# Designing a minibinder for phosphopantetheine adenylyltransferase

The target is phosphopantetheine adenylyltransferase from a Clostridiaceae bacterium.

Target sequence: MDAKRTVVFGGTFDPFTLGHLRIVEQTLSFADEVVVAVCENSQKIPTLSADARVELIRRVVAPLLSVRVEKCIGLLTAFCKKESILVAVRGIRSAAHFEEEQVMAEINRRLYPELVTVMIPTSPELSHISSSAVREIARYGGDLRGWVPDVILEDIAKAYRV

Starting binder sequence: NDDDNYREFIFFGKDGGKPFLLVIVVVDDDDDDDDDDDVKKYIERLIKKLRRPFHLDPDSPYEIEEFEFGGIRFILIKLAL

Modelled complex:
């Protein structure tokens, strides 16, 4: 039985973006399997249901081998313990974003001390892409090409249109 | 836990296409006595902790540098994946 290096990439993904896809691709360079864990957001109700977000992400990552997408109910650390996952990745777009991610990484470390969180600096050409920017563009009918994967573009445009 | 005197930040990077982890350890030096043996032991435990989930050999190579900025001691580790 193969020892598999499974790495989790957790997030709300409301919606999943080209920035998130790049993180998955970069993680595959050092992981045998990537689990995209679609988490709830306790502070804001996402526009799309967790099941809808999982379906869209599965469509995006279908061409990639060794990527699976799971709904994460509750704490990411509980999911990691259940799946025996020891490595989590987070994308970092800016210094301000890093501060937020550092806090979350410290919380996760205290809840699951064996978990290692690895930060992946976003490629400069994608540093402007965030789910909130995508939602804002979609709200006003803007062009999402170059922001989200093409295969889910129309679904995202319709879902976030005001 | 005595390890609360240390904070680490772990970044993924590539050097000429070769993947590595950059680990930044911040050492809390509130004590007037710096004990380099305690720092060394913490670093050894941290590297062992990192090697395990990445399935690295126990003697896998790493580079280590120390520096101080603003009165804060930093240790940089480059761990090849």
């Amino acid at each position: 039985m193969d020892a598999k290096r499974t790495v989790v990439f957790g997030g709300t993904f409301d919606p999943f973006t080209l920035g998130h896809l790049r993180i998955v691709e970069q993680t595959l360079s050092f992981a045998d399997e990537v689990v995209v864990a679609v988490c709830e957001n306790s502070q804001k109700i996402p526009t799309l249901s967790a099941d809808a977000r999982v379906e869209l992400i599965r469509r995006v990552v279908a061409p990639l081998l060794s990527v699976r997408v799971e709904k994460c109910i509750g704490l990411l650390t509980a999911f990691c313990k259940k799946e025996s996952i020891l490595v989590a990745v987070r994308g970092i777009r800016s210094a301000a974003h890093f501060e937020e991610e550092q806090v979350m990484a410290e919380i996760n470390r205290r809840l699951y001390p064996e978990l290692v969180t690895v930060m992946i600096p976003t490629s400069p050409e994608l540093s402007h892409i965030s789910s909130s920017a995508v939602r804002e563009i979609a709200r006003y009918g803007g062009d999402l090409r170059g922001w989200v994967p093409d295969v889910i573009l129309e679904d995202i445009a319709k879902a976030y249109r005001v | 836990n005595d390890d609360d005197n240390y904070r680490e930040f772990i970044f993924f990077g590539k050097d000429g296409g070769k993947p590595f982890l950059l680990v930044i350890v911040v050492v809390d030096d509130d004590d007037d006595d710096d004990d380099d043996d305690d720092v060394k032991k913490y670093i050894e435990r941290l590297i062992k902790k990192l090697r395990r989930p990445f399935h690295l050999d126990p003697d896998s190579p790493y580079e280590i540098e120390e520096f101080e900025f603003g009165g804060i001691r930093f240790i940089l580790i480059k761990l090849a994946l």

All structures and outcomes here are computer predictions, not laboratory measurements.

## Variant 1

What happens with L21I in the binder's second strand and P53M in its helix?

Prediction: Affinity is predicted to decrease sharply, so the starting design remains the running best. In that design, L21 rests against target V118, and P53 against target L86 and V87. The variant has no reliable modelled placement, leaving it unclear whether the altered branching or the longer methionine is responsible.

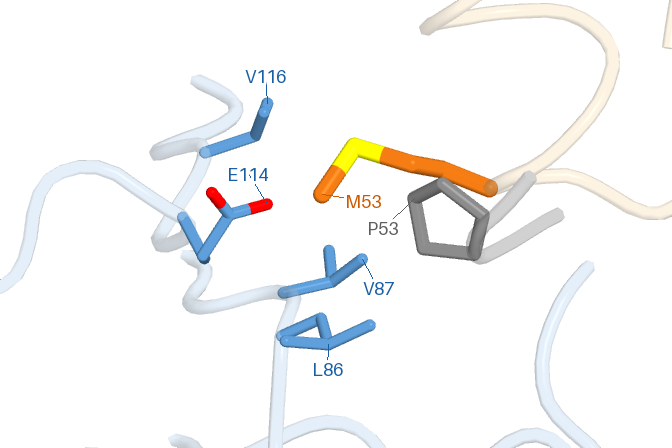
P53M near target L86 and V87, with the old side chain gray, the new one orange and target residues blue. The close-ups each come from a single predicted structure, whose polar contacts are dashed; some don't hold up in repeat predictions, and the text doesn't count them.

## Variant 2

How does the binder fare with F54Y at the helix's end and H55Q in the following loop?

Prediction: Predicted affinity decreases steeply, and neither substitution is kept. F54 originally meets target F30 and V87, while H55 lies against target A3 and R5. The new complex is too uncertain to interpret, although tyrosine's hydroxyl may be unwelcome between hydrophobic neighbors.

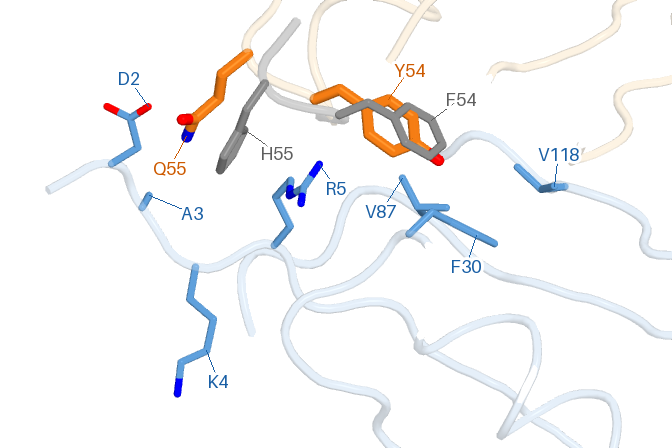
F54Y and H55Q near target A3, R5, F30 and V87.

## Variant 3

What follows from I10V in the binder's first strand and P19L in its second?

Prediction: Predicted affinity increases, making this the running best. Like isoleucine, V10 touches target V118 and forms a backbone hydrogen bond with target M119. P19 has no consistent target contact, whereas L19 reaches target S29 and F30. That added packing could explain the gain, as could replacing a proline, which suits strands poorly, but neither substitution is tested alone.

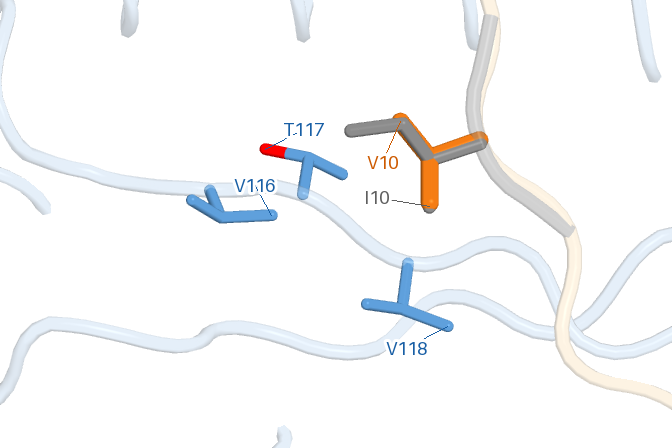
I10V beside target V116, T117 and V118.

## Variant 4

How do F9Y in the first strand and K49R and F54M in the helix affect the binder?

Prediction: Predicted affinity decreases, and the running best stands. Y9 retains phenylalanine's contacts with target F98 and Q102. M54 still meets target F30 and V87, adding a backbone hydrogen bond to target R5. The clearest loss is at 49: lysine hydrogen-bonds to the backbone of target P113 and lies along E114 and V116, while arginine only grazes that region. Positive charge alone may not be enough there.

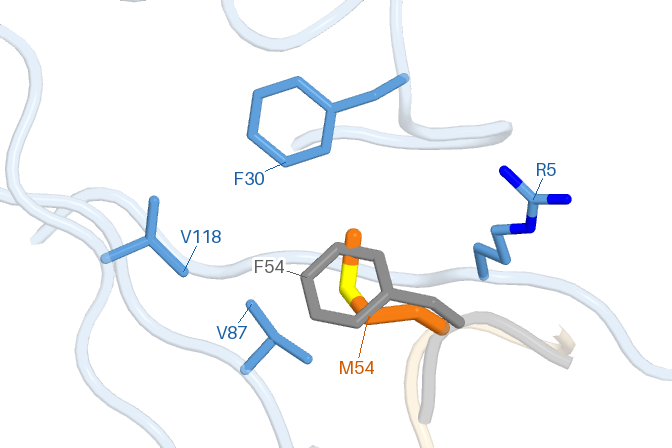
F54M among target R5, F30, V87 and V118.

## Variant 5

What if the binder's first strand takes both E8I and F9Y?

Prediction: There is a large decrease in predicted affinity, so both are discarded. E8 only brushes target R109, while I8 makes a backbone hydrogen bond to target Q102. Y9 stays against target F98 and Q102, but binder L19 loses target F30. Removing a negative charge near an arginine could hurt, though these modest contact changes hardly explain so large a drop.

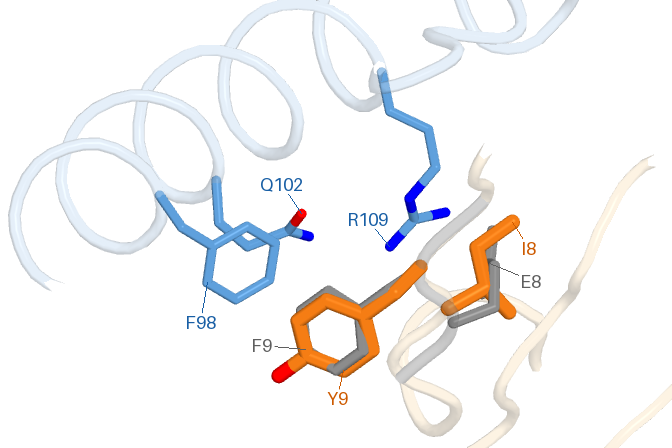
E8I and F9Y near target F98, Q102 and R109.

## Variant 6

What do F11M and F12E do in the binder's first strand?

Prediction: Predicted affinity decreases greatly, leaving the running best unchanged. F11 normally contacts target F98, M119 and P121. F12 sits against target F30 and I120, with its backbone hydrogen-bonded to M119. No dependable complex emerges for the variant. Losing both rings and putting a charge on this hydrophobic surface are plausible causes.

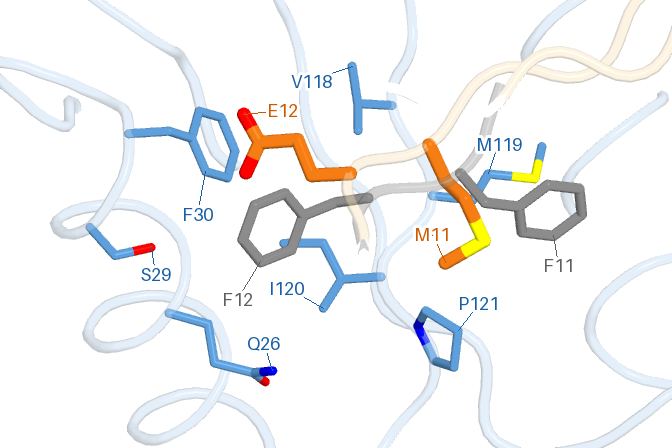
F11M and F12E, laid onto the earlier design's pose, near target F30, M119, I120 and P121.

## Variant 7

How does the binder respond to F9A in the first strand, K49V in the helix and H55R in the loop?

Prediction: The three decrease predicted affinity and are set aside. A9 keeps target F98 but loses Q102, and V49 gives up lysine's hydrogen bond, only skimming target V116. R55 preserves histidine's hydrogen bond to the backbone of target A3 but brings positive charge near target R5. Although binder E8 gains a backbone hydrogen bond to target Q102, binder L19 and L81 lose target F30, and binder L21 loses target V118. The shorter side chains may loosen the whole fit.

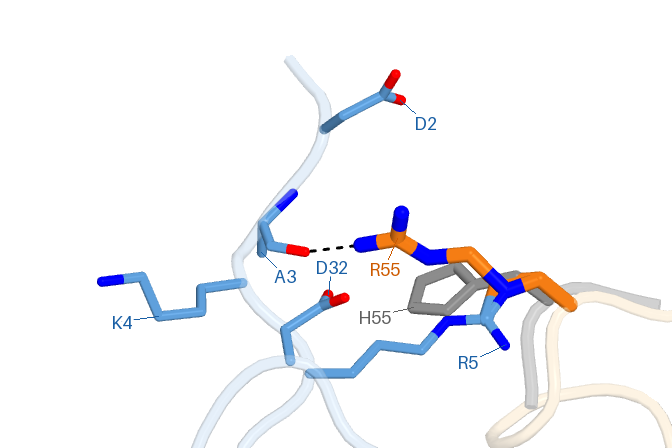
H55R near target A3, K4 and R5.

## Variant 8

What comes of F12I and L19N in the binder's strands, together with P53G in its helix?

Prediction: Predicted affinity decreases, so the running best holds. I12 keeps phenylalanine's contacts and adds target V118. N19 still touches target F30 and now hydrogen-bonds to target S29. G53, however, makes only faint contact where proline meets target L86 and V87. Despite further new contacts from binder V10, R52 and F54, glycine's flexibility or the cost of stripping water from asparagine may outweigh the gains.

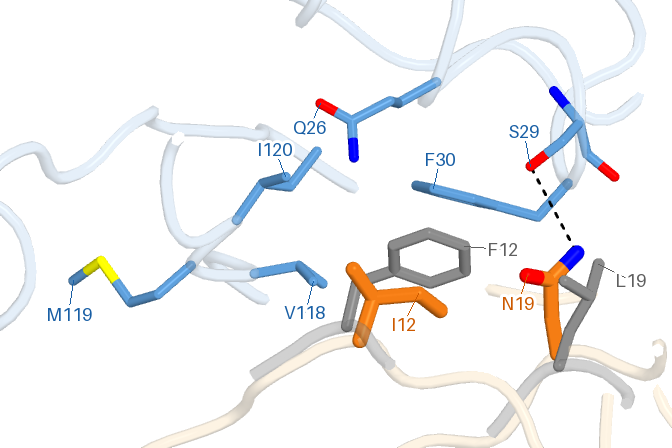
F12I and L19N near target S29, F30, V118 and I120.

## Variant 9

What is the effect of pairing F12L in the binder's first strand with H55R in its loop?

Prediction: Predicted affinity is essentially unchanged, and the pair is not adopted. L12 reproduces phenylalanine's packing with target F30 and I120 and its backbone bond to M119. R55 again bonds to the backbone of target A3, close to the like charge of R5. Unless the two effects cancel, position 12 does not seem to require a ring.

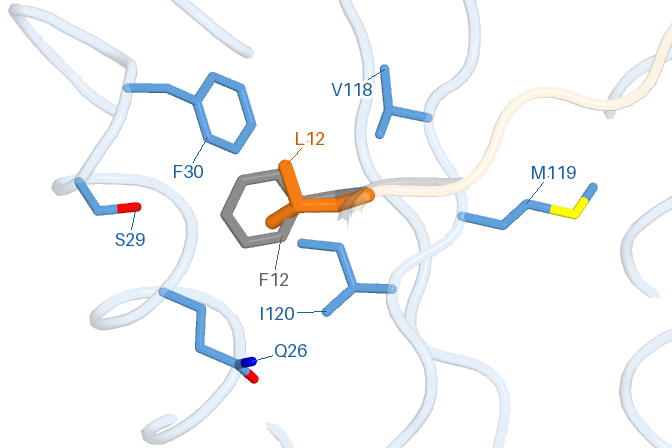
F12L near target F30, M119 and I120.

## Variant 10

Where do R52D in the helix and H55Y in the loop leave the binder?

Prediction: They decrease predicted affinity and are not carried forward. R52 lightly touches target L86, whereas D52 has no lasting contact. Y55 lies along target A3, K4 and R5, moving histidine's hydrogen bond from the backbone of A3 to that of K4. Binder L19 loses target F30. Aspartate's poor fit in helices may contribute, but its effect is not isolated.

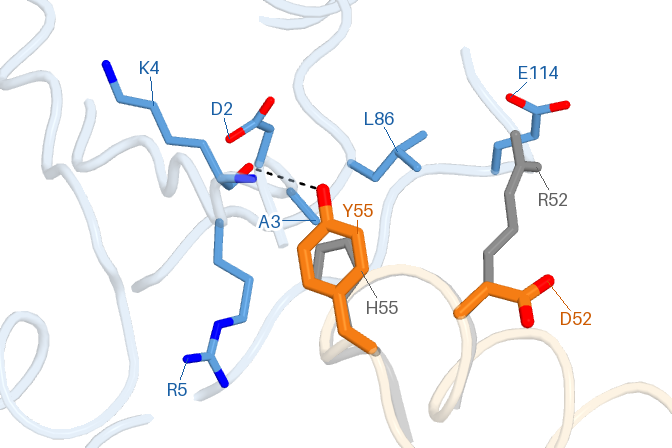
R52D and H55Y near target A3, K4, R5 and L86.

## Variant 11

What happens when the binder takes F12M in the first strand and F54M in the helix?

Prediction: A steep decrease in predicted affinity rules out this pair. Both methionines preserve the phenylalanines' contacts, M12 with target F30, M119 and I120, and M54 with target F30 and V87. Only the contact between binder L19 and target F30 disappears, which seems too little to explain the result. Two flexible chains may pack less firmly than two rings.

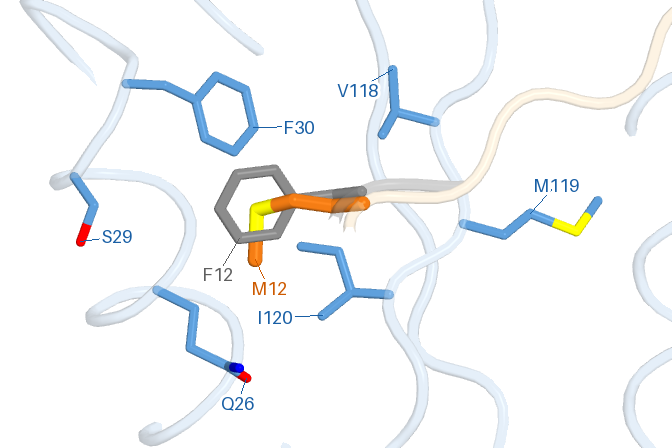
F12M near target F30, M119 and I120.

## Variant 12

How do P53A and F54L, neighbors in the binder's helix, change things?

Prediction: Predicted affinity increases, and this becomes the running best. A53 keeps target L86 but loses V87. L54 retains target F30 and V87 and adds a backbone hydrogen bond to target R5. Binder H55 gains target K4 but loses its bond to A3, and binder L19 loses target F30. With contacts so mixed, the gain may come from alanine and leucine both suiting a helix.

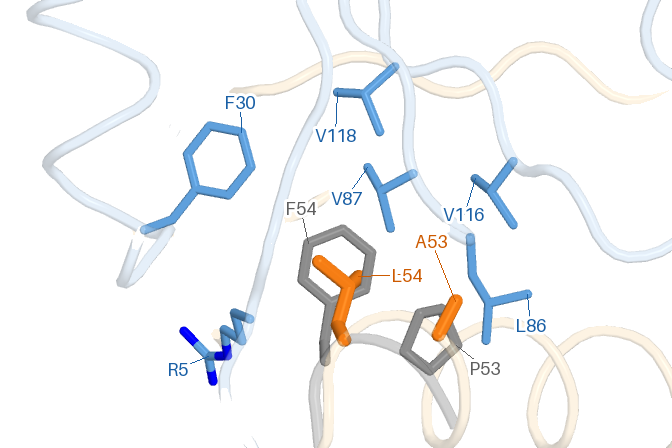
P53A and F54L near target R5, F30, L86 and V87.

## Variant 13

What results from L19F in the binder's second strand and L54N in its helix?

Prediction: Predicted affinity decreases dramatically, and both leucines stay. In the running best, L19 touches target S29, and L54 covers target F30 and V87. The variant cannot be placed with confidence. Polar asparagine probably suits that hydrophobic patch poorly, though the bulkier F19 could also interfere.

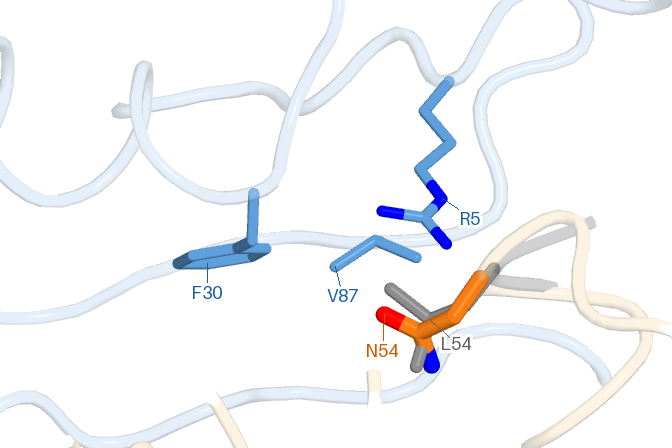
L54N, laid onto the earlier design's pose, near target R5, F30 and V87.

## Variant 14

How does the binder fare with Y6F in the first strand, L50I in the helix and H55R in the loop?

Prediction: An increase in predicted affinity makes this the running best. Neither residue at 6 consistently touches the target, and I50 meets target V116 as leucine does. Where histidine lies along target A3, K4 and R5, arginine keeps R5 and hydrogen-bonds to the backbone of K4. Meanwhile, binder D4 loses a salt bridge with target R110, and binder L54 loses its bond to target R5. The contacts do not clearly explain the gain, and H55R also appears in variants that do not improve.

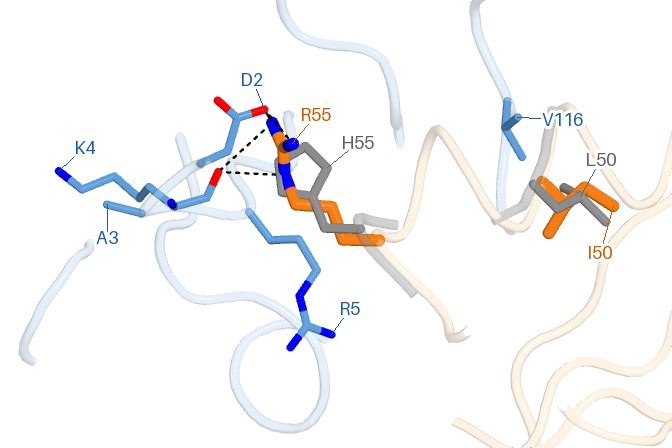
L50I and H55R near target K4, R5 and V116.

## Variant 15

What do R7L and F69Y in the binder's first and third strands do alongside K49T in its helix?

Prediction: Predicted affinity decreases sharply, so none is retained. R7 hydrogen-bonds to target Q102 and K49 to the backbone of target P113, while F69 has no regular target contact. The variant yields no trustworthy complex. Leucine's side chain cannot hydrogen-bond and threonine is much shorter than lysine, so both links may be lost.

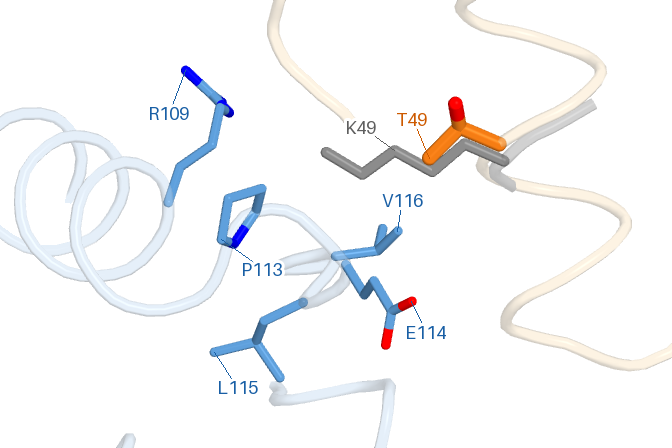
K49T near target P113, E114 and V116.

## Variant 16

What about V10Y in the binder's first strand, with R52I and L54Q in its helix?

Prediction: The result is a large decrease in predicted affinity, and the running best stays. V10 fits against target V118 and pairs with the backbone of M119, L54 meets target F30 and V87, and R52 has no stable contact. The variant's position on the target is unresolved. Tyrosine might crowd the paired strands, and glutamine puts a polar group on a hydrophobic patch.

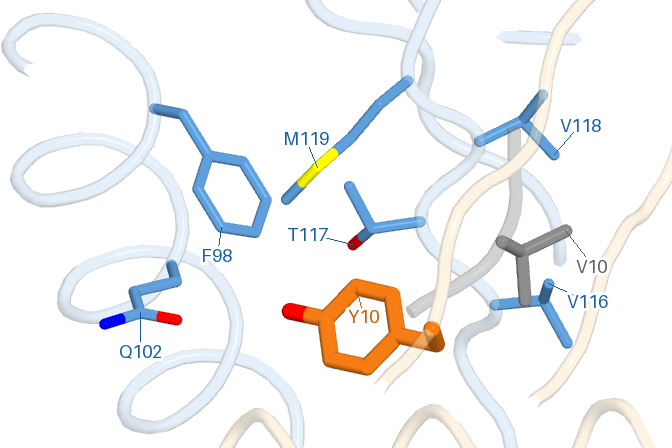
V10Y, laid onto the earlier design's pose, near target V116, V118 and M119.

## The overall best design

Variant 14 is the overall best, carrying Y6F, I10V, P19L, L50I, P53A, F54L and H55R. Its interface is modelled with confidence, and its predicted affinity is far higher than the starting design's.

Final binder sequence: NDDDNFREFVFFGKDGGKLFLLVIVVVDDDDDDDDDDDVKKYIERLIKKIRRALRLDPDSPYEIEEFEFGGIRFILIKLAL

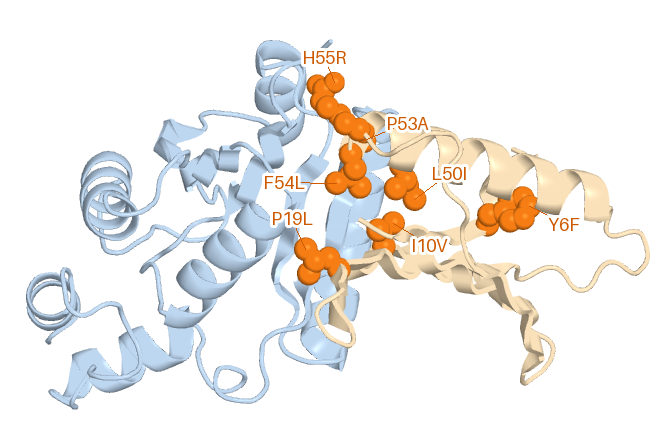
The final complex, with the target pale blue, the binder pale orange and side chains that differ from the start as orange spheres.

## What does this target want from a binder?

The predictions favor a binder strand that pairs with the backbone of target M119 through positions 10 and 12, surrounded by hydrophobic side chains. Binder F9 and F11 cover target F98, V10 and L21 meet target V118, and F12 meets target F30 and I120, where leucine also seems acceptable. Binder L19 and L81 extend the contact to target S29 and F30, respectively.

In the binder's helix, they favor aliphatic residues: I50 against target V116, a small A53 by target L86, and L54 against target F30 and V87. Long polar side chains suit the edges, with binder R7, K49 and R55 hydrogen-bonding to target Q102 and the backbones of P113 and K4, respectively.

The predictions disfavor variants that replace binder F9 or K49, put tyrosine at 10, charge or methionine at 12, or methionine or a polar group at 54. Because every substitution comes with others, these preferences remain inferences.